Variants of a minibinder against Edwardsiella tarda aryl-sulfate sulfotransferase

The target was aryl-sulfate sulfotransferase from Edwardsiella tarda.

Target sequence: MCTVFSGQNPFNYTSSARSVRICGHVTSIRLENKFWQILESLAISQNKTLGQFISKLYMEALDNNIDMKNFSSLLRCSCLIHLENRVDQVNAA

Starting binder sequence: MRKKDIKYLARVAQKIYEQNKDDPEDIAIATLLYQFAIEFLIEDYFSPKEQEKLYKELDKIFEDYKNNPKISEKELLSRVTKLYNKVLNLH

Computed backbone of the complex, before any changes:
């Protein structure tokens, strides 16, 4: 909770750049803090550090010849897949 | 990214919001997914000059939110959704 009086949480929408080791190279990735939180949860669910999880996604993208200049968008899409599955699980239950 | 895929992203955002309209977590997620959809539309379907103008509109929505404590999470989502529909209809 970033502010008690307004009910706002601007931190969710603010982007942070993080240095992440991807396959032996330190890379700076800028992404909204809410998406960082989702990626961290996904990594934990797969028993990986954030760097290991992002490296896995990077290698999968290379194997499928995905345009790496949009890697932040790839990370957001990974969050989307997780969020979509959450919605489907609620509706199916 | 194809327009149908961008529309699907927006539909997921809508479903997440509709799950629990008072949940601030889901409102924030929906807002960001609509922002993501807007950015795909801007990048793939508009000239650089138009992109600059549309990014300014998007940035202004979030700047207004940060500078005015009275703008609720639901109002922010409403403004972002309105921009999404505007940008979608321009193309």
């Amino acid at each position: 909770m970033c502010t008690v009086f307004s009910g706002q949480n601007p931190f969710n929408y603010t982007s942070s750049a993080r240095s992440v080791r991807i396959c032996g190279h330190v890379t700076s990735i800028r992404l909204e803090n809410k998406f960082w939180q989702i990626l961290e949860s996904l990594a934990i669910s797969q028993n990986k550090t954030l760097g290991q999880f992002i490296s896995k996604l990077y290698m999968e993208a290379l194997d499928n010849n995905i345009d790496m200049k949009n890697f932040s968008s790839l990370l957001r899409c990974s969050c989307l897949i997780h969020l979509e599955n959450r919605v489907d699980q609620v509706n199916a239950a | 990214m194809r327009k149908k895929d961008i529309k699907y992203l927006a539909r997921v955002a809508q479903k997440i919001y509709e799950q629990n309209k008072d949940d601030p977590e889901d409102i924030a997620i929906a807002t960001l997914l609509y922002q993501f959809a807007i950015e795909f539309l801007i990048e793939d379907y508009f000239s650089p000059k138009e992109q600059e103008k549309l990014y300014k509109e998007l940035d202004k929505i979030f700047e207004d939110y940060k500078n005015n404590p009275k703008i609720s999470e639901k109002e922010l989502l409403s403004r972002v959704t309105k921009l999404y529909n505007k940008v979608l209809n321009l193309h």

All structures and binding effects described here were predicted computationally, and none should be taken as an experimental result.

1. The starting binder was the first template, meaning the best design so far, from which a mutant was made and against which it was judged. Phe62Glu replaced a ring on binder helix 3 that rested against target Tyr13. The mutant was predicted to bind far worse and could not be placed reliably on the target. A charged carboxylate was probably a poor substitute for a nonpolar ring beside that tyrosine.

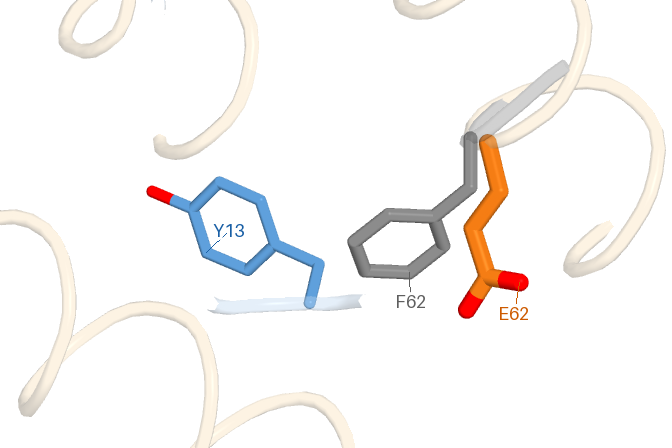
Phe62Glu overlaid on the template's pose near target Tyr13, with the old side chain gray, the new one orange and the target blue. These views use one predicted model apiece and draw its polar contacts as dashes; only those that persist from model to model count as bonds in the text.

2. Leu76Phe enlarged a residue on binder helix 4 that also lay against target Tyr13. The replacement was computed to be unfavorable, and the binding geometry became uncertain. Both side chains are hydrophobic, so the likely issue was shape, with a rigid ring fitting the space less well than leucine.

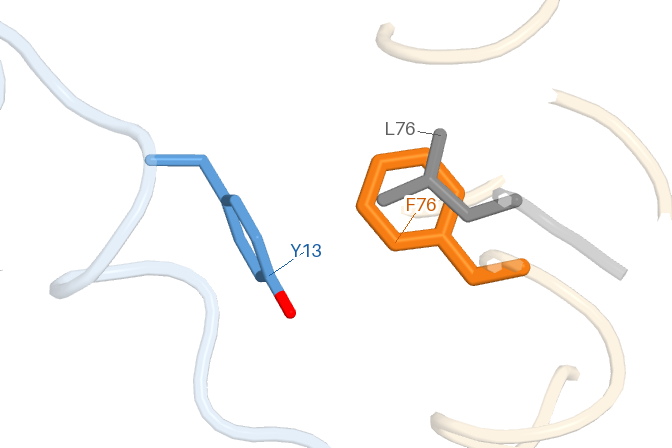
Leu76Phe beside target Tyr13.

3. Leu33Phe altered a helix 2 residue that sat against target Phe35, Leu80 and Leu83. It was predicted to be severely damaging, with no dependable bound arrangement. This nonpolar patch may have been closely matched to leucine already, leaving little room for a larger side chain.

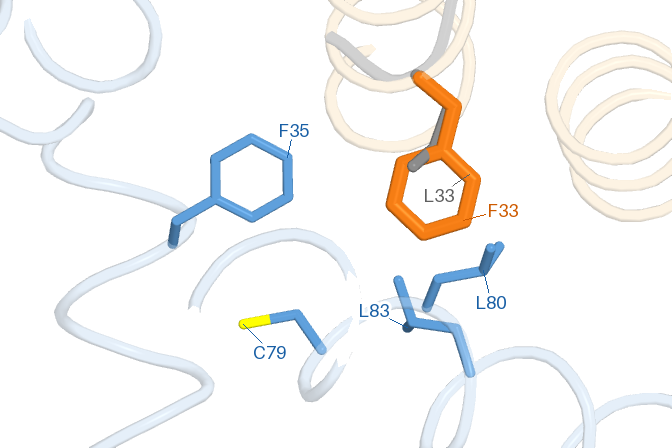
Leu33Phe superimposed on the template's pose, with target Phe35, Cys79, Leu80 and Leu83.

4. Asp26Gln put a neutral amide on helix 2, where the aspartate had formed a salt bridge with target Arg86. Predicted binding was much worse, and the mutant's position on the target was unresolved. Glutamine can accept a hydrogen bond from arginine but cannot pair with its charge, which suggested that the negative charge mattered here.

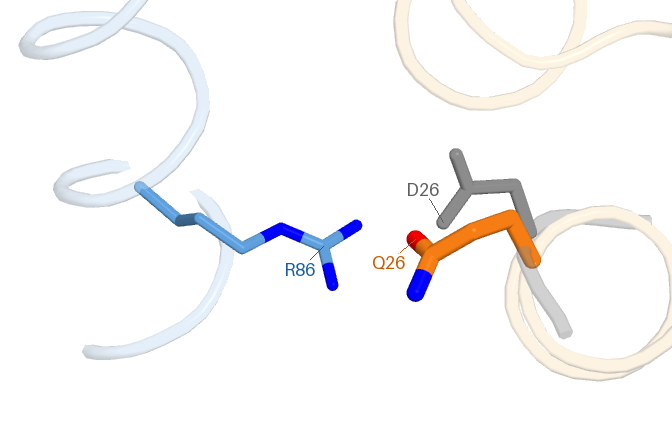
Asp26Gln overlaid on the template's pose next to target Arg86.

5. Leu33Asn exchanged the leucine touching target Phe35, Leu80 and Leu83 for a polar residue of similar size. This was computed to be highly unfavorable, and no trustworthy complex emerged. Burying an amide costs it its hydrogen bonds to water, and these nonpolar side chains offer none in return. Taken with Leu33Phe, the result implied that the site needed both suitable size and hydrophobic character.

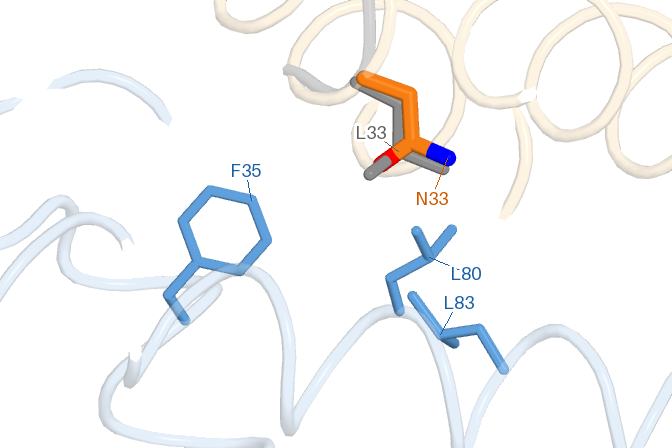
Leu33Asn laid over the template's pose among target Phe35, Leu80 and Leu83.

6. Gln19Ile changed a helix 1 residue that only grazed target Arg86, Val87 and Val90. It was predicted to be tolerated, with essentially no change, and the template kept its glutamine. The isoleucine settled against target Val87 and Val90, a chemically reasonable match, but this added nonpolar contact brought no evident benefit.

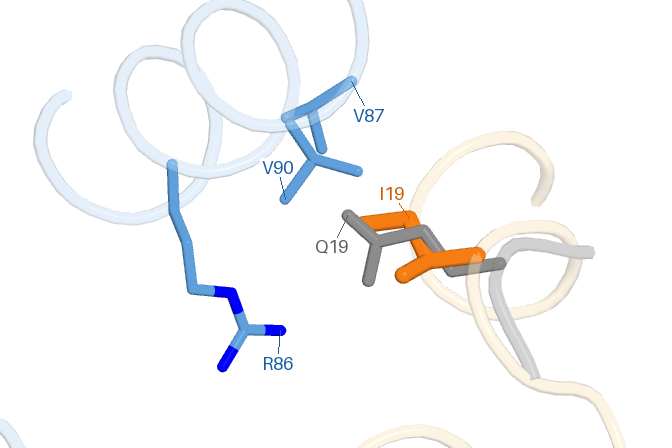
Gln19Ile with target Arg86, Val87 and Val90.

7. Phe36Asp replaced a helix 2 ring that lay across target Ser73, Arg76 and Cys77. The mutant was predicted to bind worse, and its contacts could not be assigned reliably. An aspartate might in principle pair with the target arginine, but any such attraction apparently failed to make up for losing the ring's broad surface.

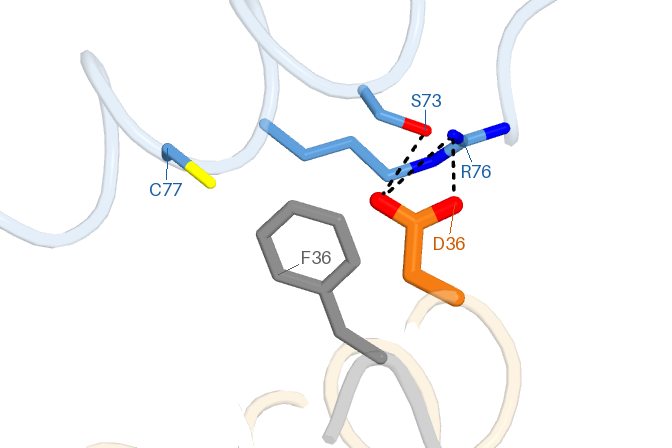
Phe36Asp facing target Ser73, Arg76 and Cys77.

8. Asn68Leu changed a binder loop residue whose backbone was hydrogen bonded to target Gln8. The replacement was computed to be unfavorable and left the binding mode unclear. Leucine has the same backbone groups, so the contact alone did not explain this. Asparagine may have supported a loop shape that presented the backbone to the target.

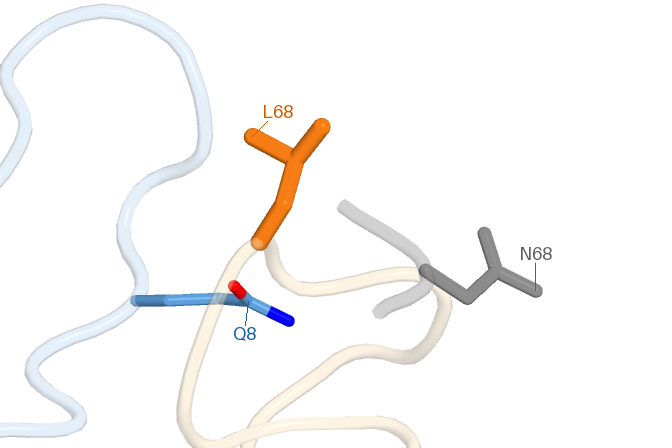
Asn68Leu superimposed on the template's pose near target Gln8.

9. Glu73His replaced a helix 4 glutamate that hydrogen bonded to the backbone of target Asn9 and to target Tyr13, while also leaning on that tyrosine. It was predicted to be very damaging, and no reliable placement was found. Histidine can form hydrogen bonds, but its ring probably could not reproduce the reach and geometry of the carboxylate.

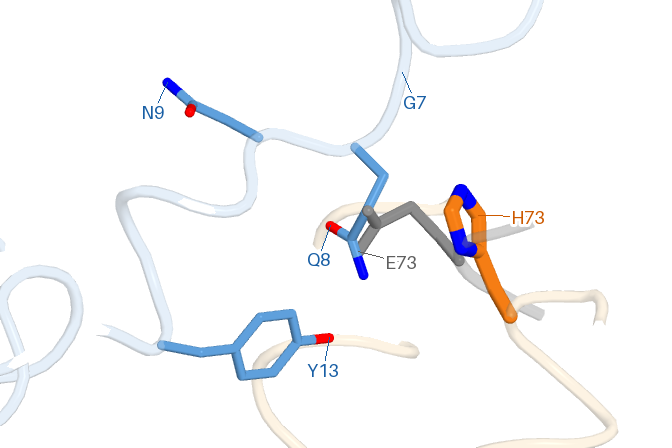
Glu73His with target Gly7, Gln8, Asn9 and Tyr13.

10. Tyr65Phe removed the hydroxyl from a helix 3 tyrosine. That residue touched target Gln8, Pro10 and Tyr13, hydrogen bonded through its backbone to Gln8, and bonded through its side chain to the backbone of target Asn9. The mutant was predicted to bind worse, with an uncertain orientation on the target. Since the ring remained, loss of the hydroxyl's bond was the likeliest cause.

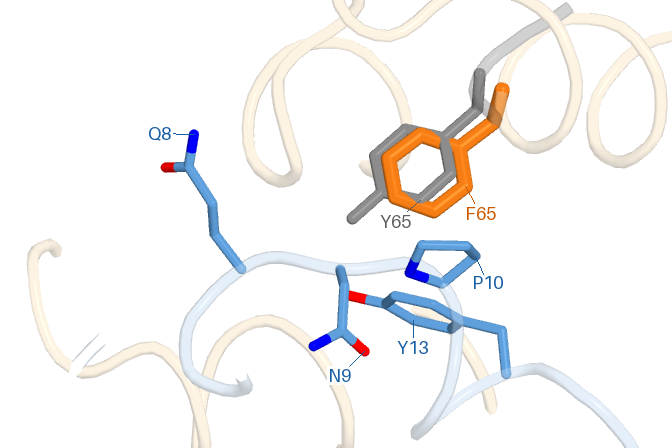
Tyr65Phe beside target Gln8, Asn9, Pro10 and Tyr13.

11. Phe36Tyr added a hydroxyl to the ring covering target Ser73, Arg76 and Cys77. It was computed to be about neutral, so the starting binder remained the template. The tyrosine hydrogen bonded to target Glu32 and lay against target Glu32, Phe35 and Arg76. Meanwhile, binder Ala28 lost contact with target Asn12, and binder Leu32 and Leu33 lost contact with target Phe35. The gains and losses may have cancelled.

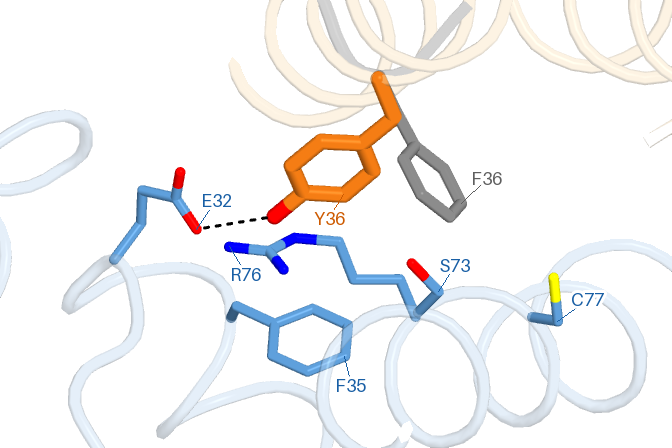
Phe36Tyr among target Glu32, Phe35, Ser73, Arg76 and Cys77.

12. Asp26Glu lengthened the acidic side chain paired with target Arg86 by one methylene. It was predicted to be advantageous, and this mutant became the template. The salt bridge persisted, while binder Gln19 gained contact with target Val90 and a hydrogen bond to target Asn91, and binder Glu25 gained a hydrogen bond to target Asn9. Binder Val12 and Phe36 lost contact with target Leu80 and Cys77, respectively, and binder Gln35 lost its hydrogen bond to target Glu32. The longer reach plausibly let the binder settle differently while keeping the charge pair, which the similarly sized glutamine could not supply.

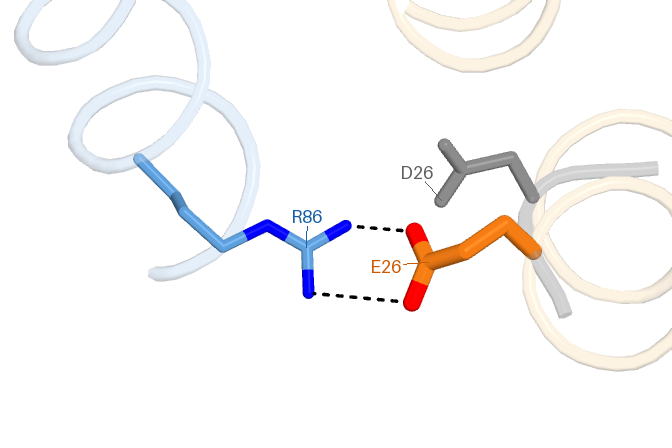
Asp26Glu opposite target Arg86.

13. Glu73Leu, made on the template now carrying Glu26, replaced the side chain that hydrogen bonded to target Tyr13 and the backbone of target Asn9. It was computed to be strongly unfavorable, and the complex was poorly defined. A leucine side chain can make neither bond, and nonpolar contact with the tyrosine was apparently no substitute.

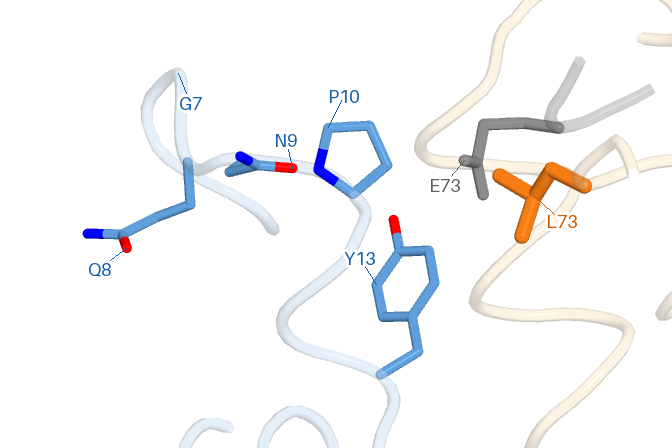
Glu73Leu with target Gly7, Gln8, Asn9, Pro10 and Tyr13.

14. Glu73Phe put an aromatic ring in place of the same glutamate, the hydrogen bonding partner of target Asn9 and Tyr13. The mutant was predicted to bind far worse and had no credible docked position. With histidine, leucine and phenylalanine all faring badly, the position seemed to depend on the carboxylate's particular polar interactions.

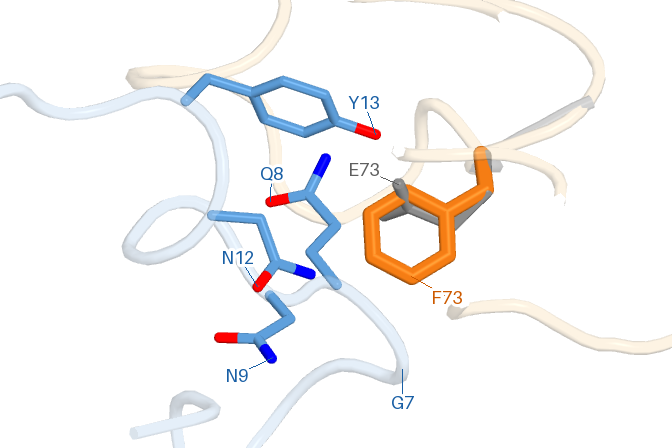
Glu73Phe overlaid on the template's pose near target Gly7, Gln8, Asn9, Asn12 and Tyr13.

15. Tyr65Phe was tried on the Glu26 template, where the tyrosine still touched target Gln8, Pro10 and Tyr13 and kept its hydrogen bonds to Gln8 and the Asn9 backbone. It was again predicted to be damaging, and the bound geometry was again doubtful. The same outcome in two backgrounds strengthened the inference that the hydroxyl was useful.

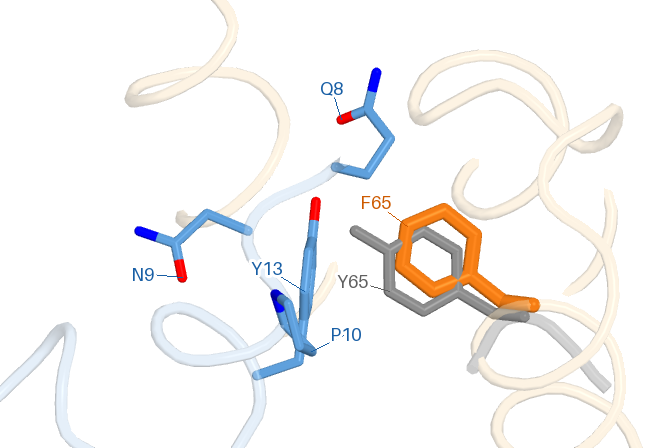
Tyr65Phe with target Gln8, Asn9, Pro10 and Tyr13.

16. Gln35Lys introduced a positive charge on helix 2, where the template's glutamine made only glancing contact with target Glu32. The replacement was computed to be favorable and joined Glu26 in the template. The lysine formed a salt bridge with target Glu32. Binder Val12 and Phe36 regained their contacts with target Leu80 and Cys77, and binder Ile29 reached target Ile38. Charge pairing was the likely benefit, and the lysine may also have eased repulsion between target Glu32 and the nearby binder Glu39.

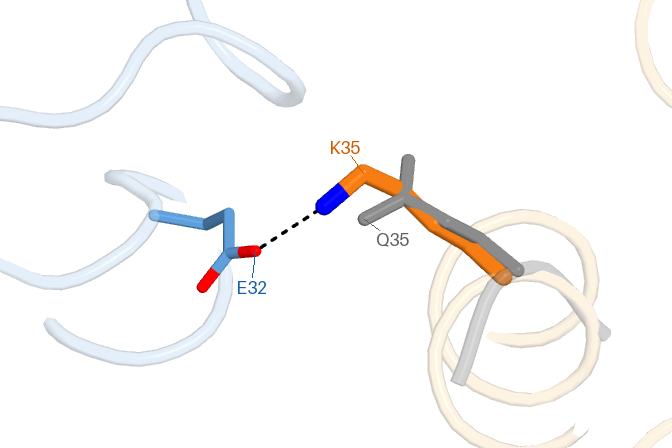
Gln35Lys opposite target Glu32.

17. Lys35Met exchanged the lysine bridging to target Glu32 for an uncharged chain of similar length. Binding was predicted to be much worse, so the lysine stayed. Methionine hardly reached the glutamate, binder Phe36 traded target Cys77 for target Glu32 and Phe35, and binder Val12 lost target Leu80. This supported the idea that lysine had contributed through its charge more than its length.

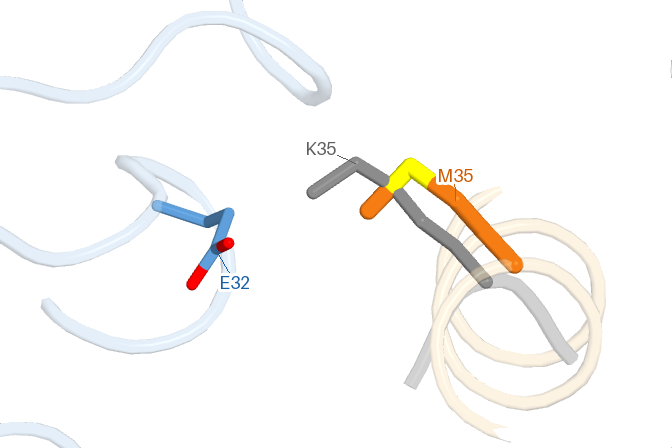
Lys35Met beside target Glu32.

18. Leu76Gly removed the helix 4 side chain that rested on target Tyr13. It was computed to be highly unfavorable, and the binder could not be positioned with any certainty. Glycine probably left a gap beside the tyrosine and may also have loosened the helix. Together with Leu76Phe, this pointed to a preference for a medium-sized aliphatic residue.

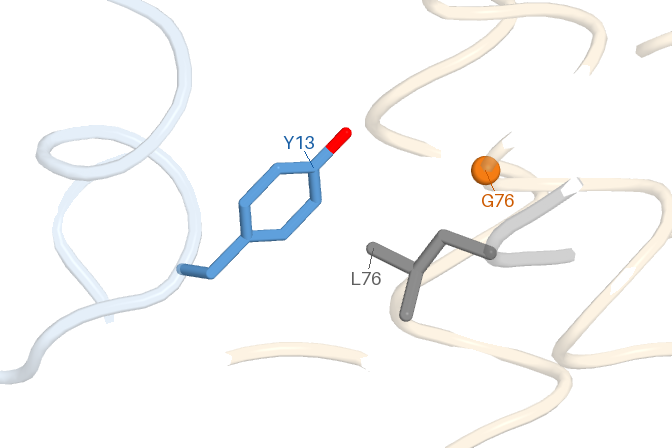
Leu76Gly near target Tyr13.

19. Leu9Ile moved the branch point of a helix 1 side chain that touched target Leu80. The mutant was predicted to bind better and became the template. Isoleucine touched the same target leucine, so the contacts did not explain the gain, although a subtly better fit was possible.

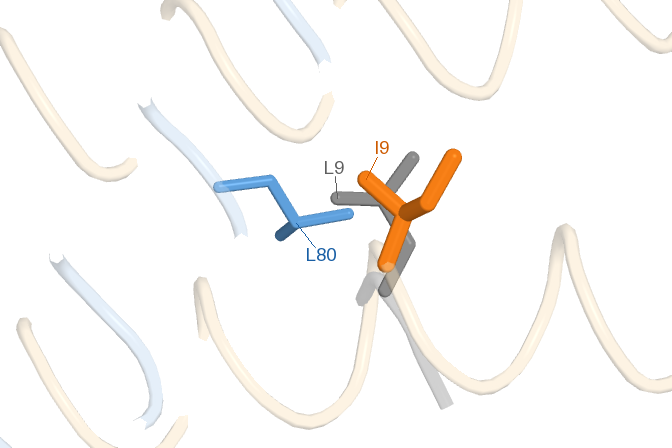
Leu9Ile against target Leu80.

The best design overall carried Leu9Ile + Asp26Glu + Gln35Lys. It was predicted to bind far better than the starting binder, and its interface was modelled with confidence.

Final binder sequence: MRKKDIKYIARVAQKIYEQNKDDPEEIAIATLLYKFAIEFLIEDYFSPKEQEKLYKELDKIFEDYKNNPKISEKELLSRVTKLYNKVLNLH

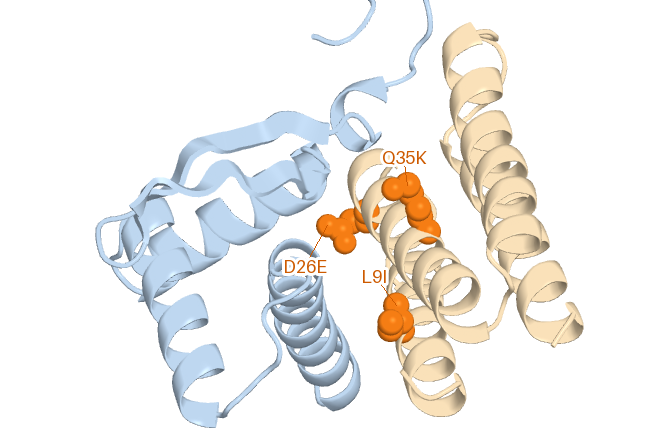
The whole final complex, with the target pale blue, the binder pale orange and the side chains changed by Leu9Ile + Asp26Glu + Gln35Lys as orange spheres.

Taken together, the predictions favored a binder that surrounded target Tyr13 with well-fitted nonpolar side chains, including Phe62 and Leu76, and supplied specific hydrogen bonds nearby. Binder position 65 did better with tyrosine, whose hydroxyl reached the backbone of target Asn9, and position 73 with glutamate, which bonded to target Tyr13. Asparagine was preferred to leucine at binder position 68, in the loop facing target Gln8.

Along the target's helices, the predictions favored leucine at binder position 33 against target Phe35, Leu80 and Leu83, isoleucine at position 9 against target Leu80, and either phenylalanine or tyrosine at position 36 near target Arg76. They also favored long side chains of complementary charge, with binder Glu26 opposite target Arg86 and binder Lys35 opposite target Glu32. Binder position 19 accepted glutamine or isoleucine in the starting background.

On these predictions, the binder changes to avoid were neutralizing either salt bridge, removing the hydrogen bonding groups at 65 or 73, putting polar or acidic residues such as Asn33, Asp36 or Glu62 into nonpolar contacts, enlarging the leucines at 33 or 76 to phenylalanine, and stripping away the side chain at 76.